Researcher: The site is a helical surface where a tryptophan and valines lie among charged and polar side chains, so a binder has to cover greasy patches without stranding the charges beside them. The target is UPF0147 protein QT00_C0002G0402.

Its sequence is: MCMQLVNNMEMDEINRLLDEINEDRTVPRNIRNLVQEAKNNLNGKQELPVRINSAISILDEVSNDSNIPIYSRTQIWNIVSMLEVMNERAKV

The starting design, an 88-residue minibinder, is: SSLVDEIIKVLERLAKMAKAAGNDDAAKKIEKLIEIIRNNPDDIDVLFDVASSVHRYTSGLGPSEEIIELRREFRSLVARAIIKLESQ

Folding the sequences together gives this model.
């Protein structure tokens, strides 16, 4: 089974969701910058588990910030859940 | 399954911490999620929905190390449960 193709399709969806947050001007700029940093780490050159864990760390911190709108916070939690599944697949 | 039992144990601890913090509403909502998991232990969509709800209900409980570790443990357990169900 081609696990890399499945991960790429999930990665494309995650990147799209991150872009929606970055394009939302109701989200404060410092938060959009952190989301972009998470996206950059997720799509970087390191091994997949390192990229995923780096992105989760940033997004978890962002999700605790009281200034982010509820709908964006909910989307971040969905993204973290998707990343955790991808991370567990990488361990198998 | 042992994964579902572990998830429920972590949620019970989170509900207890929410009640101790004076957030009875969050505690009751987490207790409802426990019942949802018991009734739907093999439903991947339910597990994703529960995960999102738990993050929402526990985001205001503060930054104590116990809360941080319980939330991390919960995320890992749910992901493992989803992977196991996908492989069946």
């Amino acid at each position: 089974m081609c696990m890399q193709l499945v991960n790429n399709m999930e990665m494309d969806e995650i990147n799209r969701l991150l872009d929606e947050i970055n394009e939302d001007r109701t989200v404060p700029r410092n938060i959009r910058n952190l989301v972009q940093e998470a996206k950059n780490n997720l799509n970087g050159k390191q091994e997949l588990p390192v990229r995923i864990n780096s992105a989760i760390s940033i997004l978890d911190e962002v999700s605790n910030d009281s200034n982010i709108p509820i709908y964006s916070r909910t989307q971040i939690w969905n993204i973290v859940s998707m990343l955790e599944v991808m991370n567990e697949r990488a361990k198998v | 399954s042992s994964l579902v039992d572990e998830i429920i144990k972590v949620l019970e601890r989170l509900a207890k911490m929410a009640k101790a913090a004076g957030n009875d509403d969050a505690a009751k909502k987490i207790e409802k999620l426990i019942e949802i998991i018991r009734n739907n232990p093999d439903d991947i969509d339910v597990l994703f929905d529960v995960a999102s709800s738990v993050h929402r209900y526990t985001s205001g409980l503060g930054p104590s190390e116990e809360i941080i570790e319980l939330r991390r443990e919960f995320r890992s357990l749910v992901a493992r449960a989803i992977i196991k169900l996908e492989s069946q």

Modeller: All the structures and outcomes here come from computation, not measurement. The binder meets the target with its third and fourth helices. Each round makes replacements in the baseline, the best binder so far, and is compared with it.

Researcher: What does S59E do, in the third helix?

Modeller: Predicted binding is about unchanged, so the baseline stands. Binder Ser59 only grazes target Asn64 and Trp77, while the longer glutamate forms a salt bridge with target Arg73. Other contacts disappear, including the bridge from binder Arg71 to target Asp60, which may cancel the benefit.

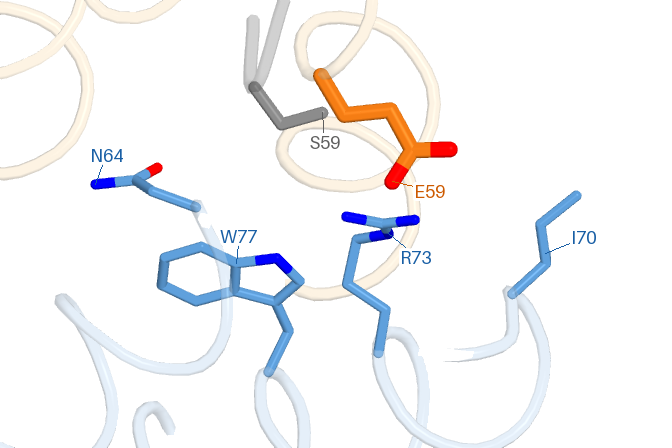
S59E, with the old side chain in gray, the new one in orange, and target Asn64, Ile70, Arg73 and Trp77 in blue. Dashes in these pictures mark polar contacts in a single prediction; the text counts only contacts that most of the models share.

Researcher: And A79E together with I82Y, in the fourth helix?

Modeller: The pair is computed to be unfavorable. Binder Ala79 lies against target Glu84, Val85 and Glu88, and binder Ile82 shares that valine. The variant has no reliable docked arrangement. An acid between two acids could be repelled, and tyrosine could be too bulky, but this round cannot separate the effects.

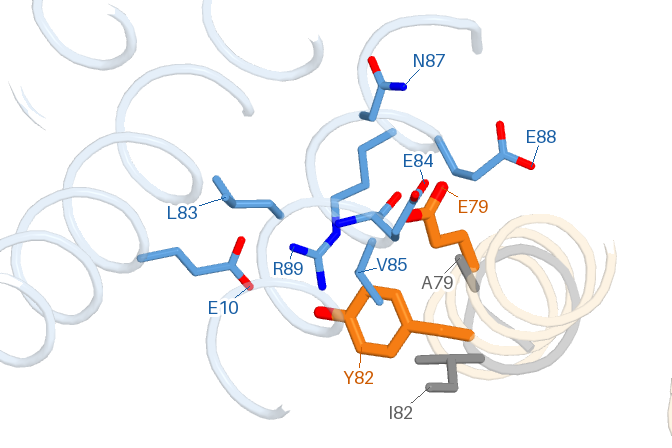
A79E and I82Y laid onto the earlier design's pose, near target residues including Glu84, Val85, Glu88 and Arg89.

Researcher: What about reversing a charge on that helix with R80E?

Modeller: That gives a predicted loss. Binder Arg80 rests against target Glu88, and with glutamate there the binder cannot be placed with confidence. Turning an attraction into a repulsion is the likely cause.

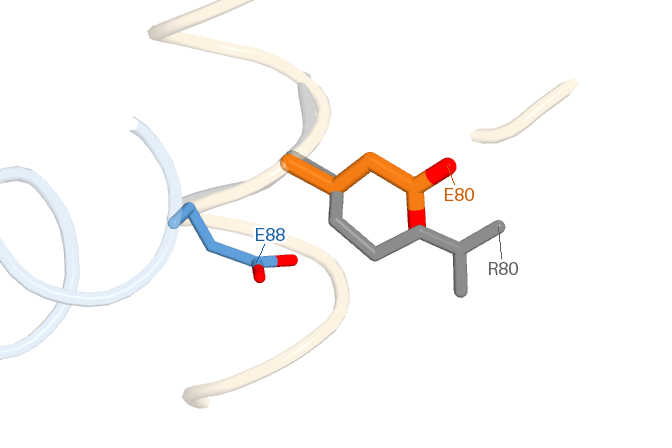
R80E laid onto the earlier design's pose, beside target Glu88.

Researcher: How does R75Y fare, on the same helix?

Modeller: The modelled interaction gets weaker. Binder Arg75 lies along target Glu84 and forms a salt bridge with it, whereas the tyrosine variant's placement is uncertain. A rigid, neutral ring presumably cannot stand in for a flexible, positive side chain.

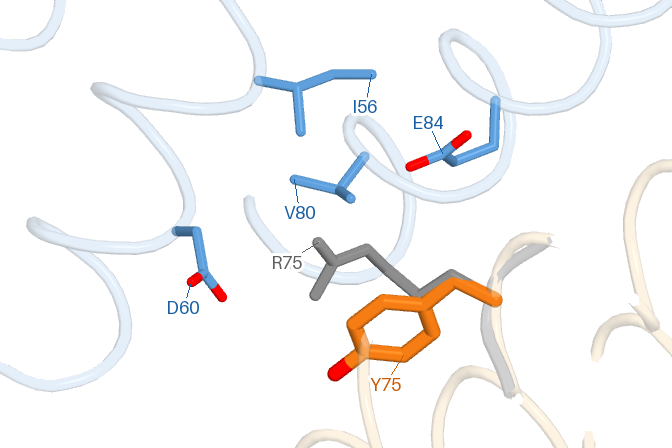
R75Y laid onto the earlier design's pose, with target Ile56, Asp60, Val80 and Glu84.

Researcher: What about reversing a charge on the third helix with R56E?

Modeller: This is a predicted gain, and it enters the baseline. Binder Arg56 leans on target Trp77, while glutamate hardly reaches the ring. Reduced contact does not explain the improvement, though it suggests that this arginine is dispensable.

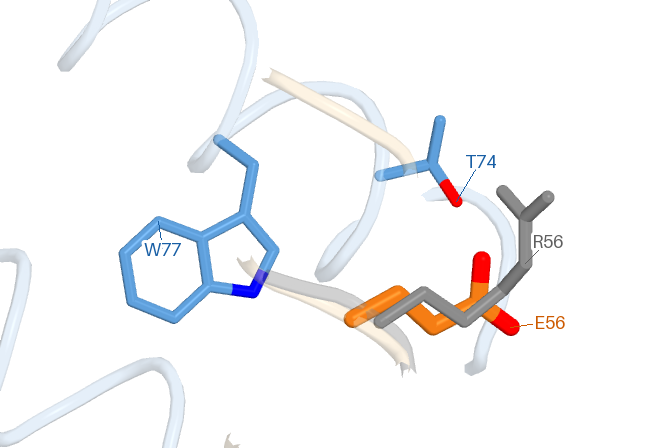
R56E beside target Thr74 and Trp77.

Researcher: Back on the fourth helix, what comes of A79S?

Modeller: It is expected to reduce affinity greatly. The methyl of binder Ala79 fits against target Glu84, Val85 and Glu88, and with serine no dependable complex emerges. The spot may need a small nonpolar group, since a hydroxyl that sheds water without finding a partner is costly.

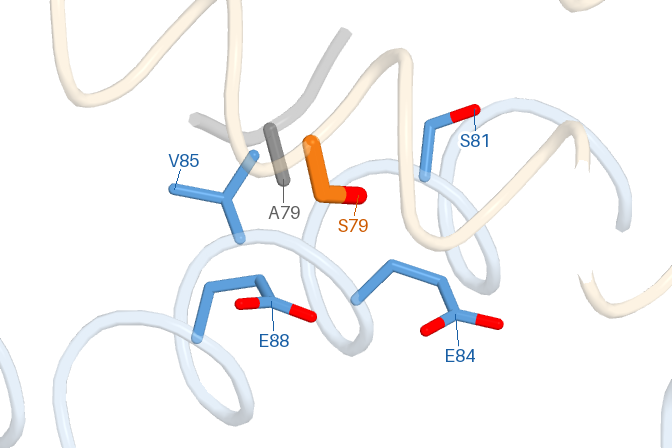
A79S with target Ser81, Glu84, Val85 and Glu88.

Researcher: And R75Q?

Modeller: The calculation disfavors it. Glutamine cannot reproduce the salt bridge from binder Arg75 to target Glu84, and how the variant docks is unclear. Since both a flexible amide and an aromatic ring fall short, arginine's charge and reach probably matter.

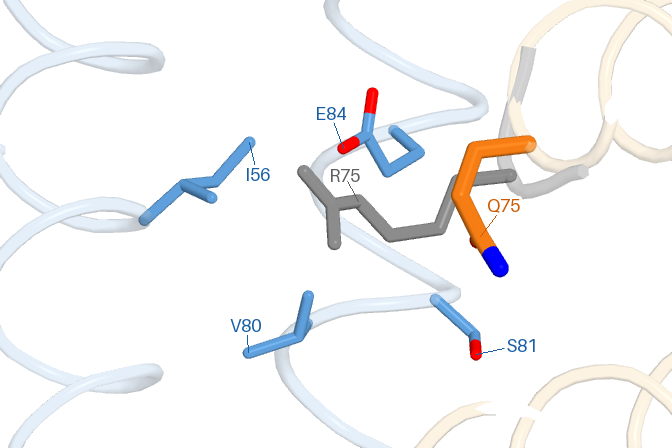
R75Q with target Ile56, Val80, Ser81 and Glu84.

Researcher: What does E69A do, earlier in that helix?

Modeller: It is computed to be roughly neutral and is not kept. Neither glutamate nor alanine makes lasting contact with the target, which fits a tolerant position. Binder Phe48 loses touch with target Val85, at no evident cost.

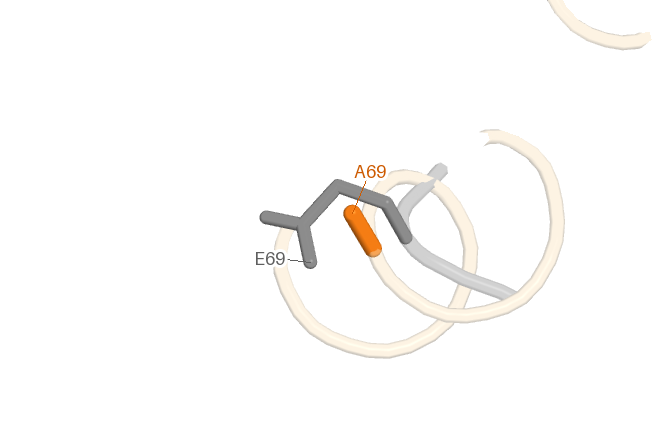
E69A, with no target residue close enough to be drawn.

Researcher: How about F48Y, in the third helix?

Modeller: The modelled interaction gets stronger, so F48Y joins R56E in the baseline. Binder Phe48 covers target Ser81 and Val85, while tyrosine keeps only Ser81, and the hydrogen bond from binder Ser52 to target Asn78 goes. The added hydroxyl may suit partly polar surroundings, but the contacts do not account for the gain.

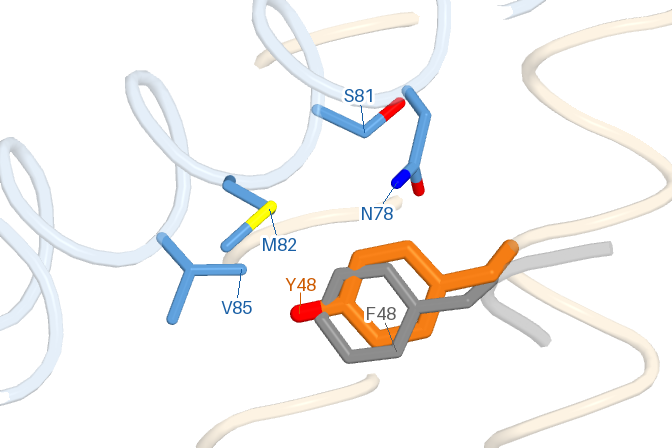
F48Y with target Asn78, Ser81, Met82 and Val85.

Researcher: What happens with R80W?

Modeller: A large predicted loss follows. Binder Arg80 sits against target Glu88, and the tryptophan variant finds no trustworthy placement. With both an acid and a bulky neutral ring disfavored here, positive charge seems to be what that glutamate needs.

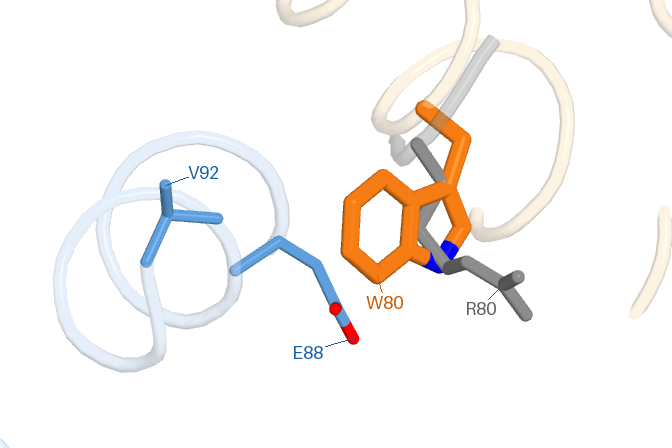
R80W with target Glu88 and Val92.

Researcher: And V50L, in the third helix?

Modeller: It is computed to be strongly unfavorable. Neither side chain steadily touches the target, but binder Glu86 ends up near the like charge of target Glu10. The larger leucine might disturb the binder's own packing and shift its binding face.

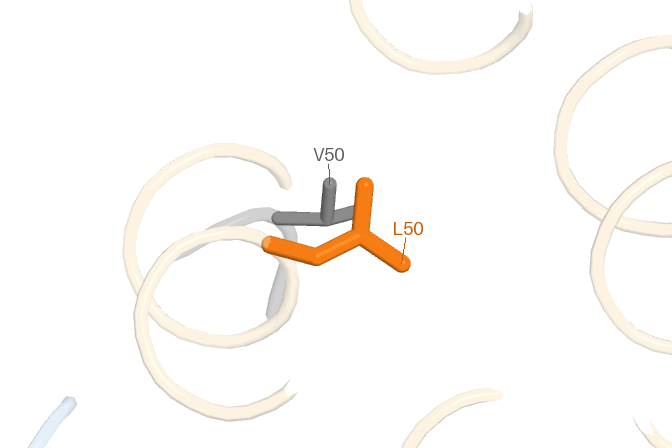
V50L, with no target residue near enough to show.

Researcher: What does S59E do on the present baseline?

Modeller: This time it is expected to reduce affinity. Binder Ser59 just brushes target Asn64, and glutamate lies against target Arg73 and Trp77 without the earlier salt bridge. Binder Arg71 again loses target Asp60, and binder Ala79 loses target Glu88. The replacement seems to incur similar costs without the compensation, so its effect depends on the surrounding sequence.

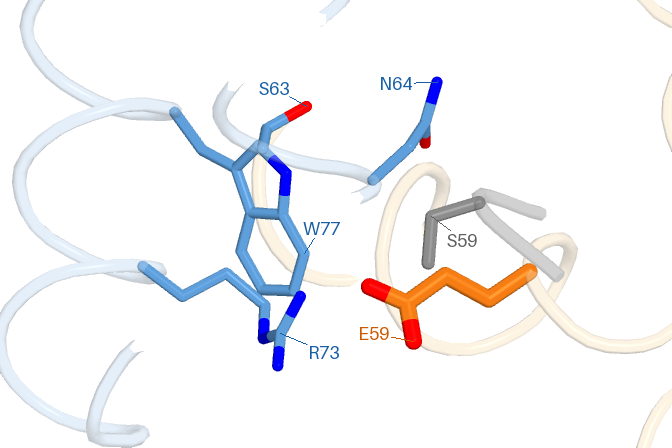
S59E with target Ser63, Asn64, Arg73 and Trp77.

Researcher: What about S52F in the third helix, with R80S in the fourth?

Modeller: The modelled interaction gets much weaker. In the baseline, binder Ser52 lightly touches target Thr74, Trp77 and Asn78, and binder Arg80 meets target Glu88. The variant's geometry is too uncertain to read. Phenylalanine may crowd the interface and serine removes a positive charge, but neither can be blamed alone.

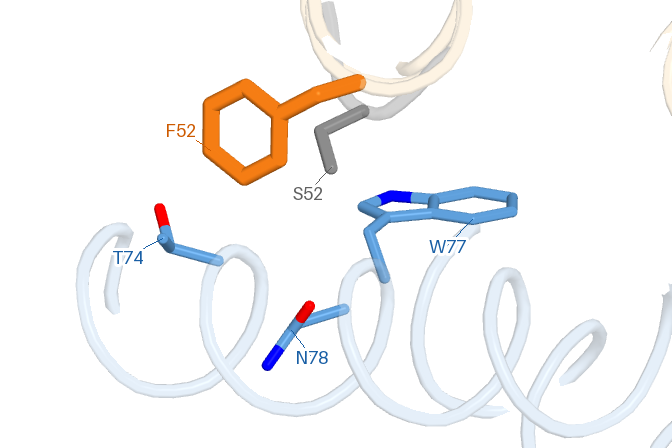
S52F with target Thr74, Trp77 and Asn78.

Researcher: And S76K with I83V, both in the fourth helix?

Modeller: Together they give a large predicted gain, and both enter the baseline. Binder Ser76 hydrogen-bonds to target Glu88, whereas lysine only skims target Glu84. Binder Val83 keeps isoleucine's contacts with target Val85, Glu88 and Arg89.

Hydrogen bonds appear elsewhere, from the backbone of binder Ala51 to target Trp77, from binder Ser52 to target Asn78, and from binder His55 to the backbone of target Ser63. Some contacts go, including binder Tyr48 with target Ser81 and binder Arg71 with target Asp60. A smaller side chain may let the helices settle differently, and lysine may complement the acidic surface, but the credit belongs to the pair.

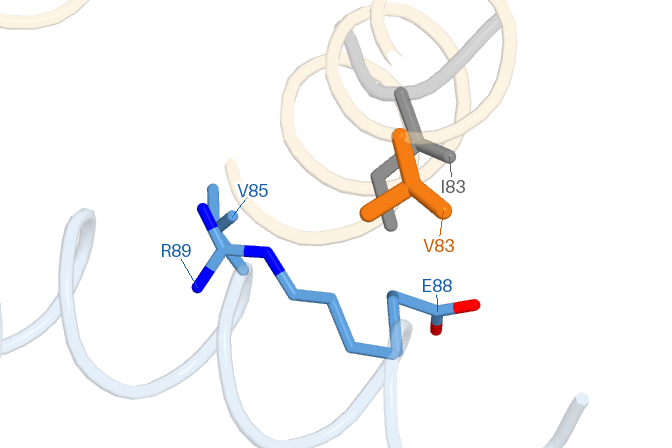
I83V with target Val85, Glu88 and Arg89.

Researcher: How do I68K and R75T fare together, on that same helix?

Modeller: They are disfavored by the calculation. Binder Ile68 touches target Asn64, while lysine finds no stable partner. Binder Arg75 now bridges target Asp60 and Glu84 and lies across Trp77, Val80 and Ser81, whereas threonine merely touches Glu84. The new hydrogen bonds of binder Ala51 and His55 also vanish. This fits the earlier losses on removing Arg75, although I68K may contribute.

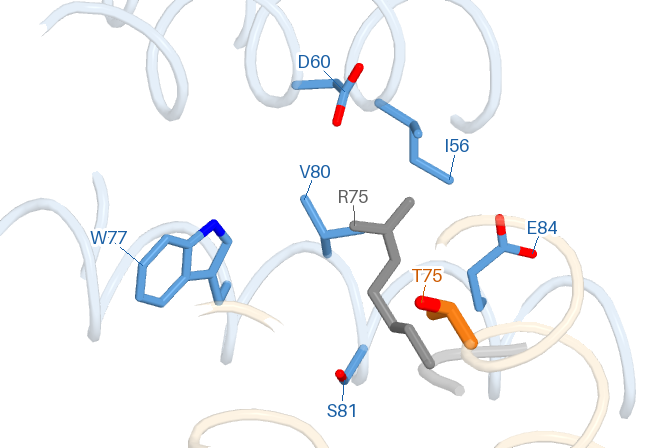
R75T with target Ile56, Asp60, Trp77, Val80, Ser81 and Glu84.

Researcher: What about I36S, in the second helix?

Modeller: The result is a predicted loss. Neither residue holds a contact with the target, so the interface offers no explanation. Exchanging a hydrophobic side chain for a small polar one may loosen the binder's core.

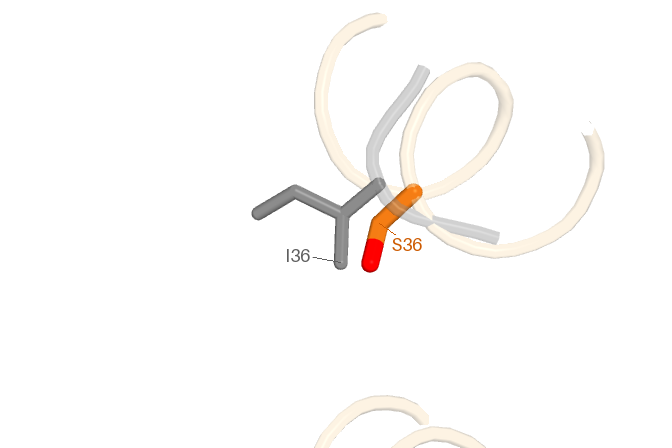
I36S, with no target residue close enough to appear.

Researcher: And A26G, also in the second helix?

Modeller: It is expected to reduce affinity. Neither residue engages the target directly, but glycine tends to destabilize helices, and the effect may spread. Binder Tyr48 picks up target Ser81 and Met82, yet binder Ala51 and His55 lose their hydrogen bonds to target Trp77 and Ser63, and binder Glu86 approaches target Glu10.

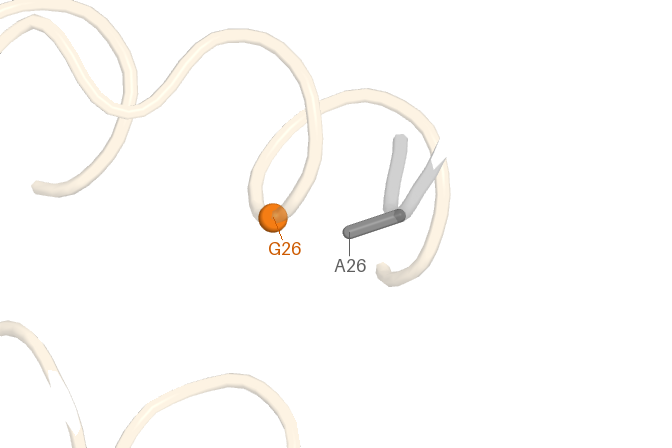
A26G, with no target residue within drawing range.

Researcher: What does S52V do?

Modeller: The modelled interaction stays about level, and the baseline is retained. Binder Ser52 hydrogen-bonds to target Asn78, while valine nestles against target Trp77 and Asn78. Binder Tyr48 regains target Ser81, but binder Ala51 and His55 lose the same hydrogen bonds as before. Added packing may offset the lost polar contacts.

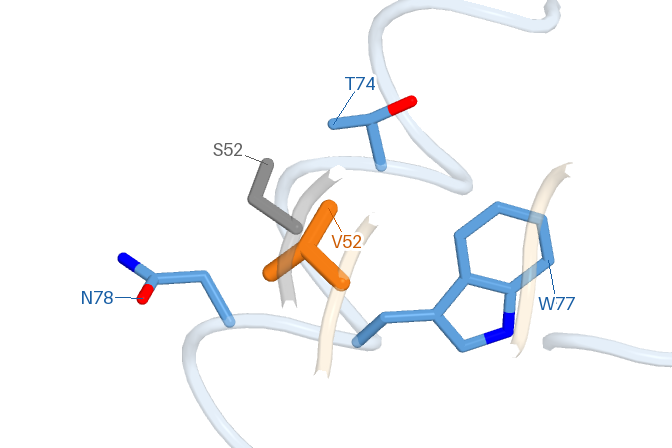
S52V with target Thr74, Trp77 and Asn78.

Researcher: Which design comes out best overall?

Modeller: The one carrying F48Y, R56E, S76K and I83V. It is a large predicted gain over the start, and its interface is modelled with confidence.

Its sequence is: SSLVDEIIKVLERLAKMAKAAGNDDAAKKIEKLIEIIRNNPDDIDVLYDVASSVHEYTSGLGPSEEIIELRREFRKLVARAIVKLESQ

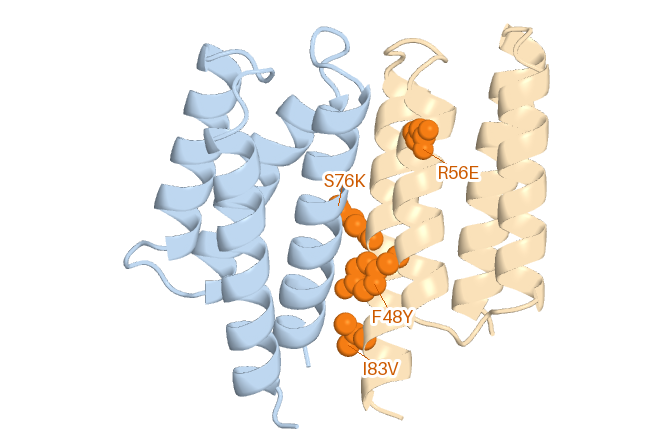
The whole final complex, with the target in pale blue, the binder in pale orange, and side chains that differ from the start as orange spheres.

Researcher: So what does this target want from a binder?

Modeller: The predictions favor long, positive side chains facing its acids. Binder Arg75 spans target Asp60 and Glu84, and binder Arg80 pairs with target Glu88. Binder Arg72 with target Asp60, and binder Glu86 with target Arg89, add salt bridges that no replacement tests.

Around target Val85, they favor compact nonpolar groups at binder Ala79, Ile82 and Val83, along with the ring of Tyr48. Near target Trp77 and Asn78, binder Ala51, Ser52 and His55 supply hydrogen bonds, though valine is tolerated at position 52. Glutamate is preferred to arginine at binder position 56, and Lys76 and Val83 are supported only as a pair.

The calculations argue against removing binder Arg75 or Arg80, or putting a polar group at position 79, and they show no benefit from glutamate at 59. They also disfavor V50L, I36S and A26G, which suggests preserving the packing and helices that support the binding face.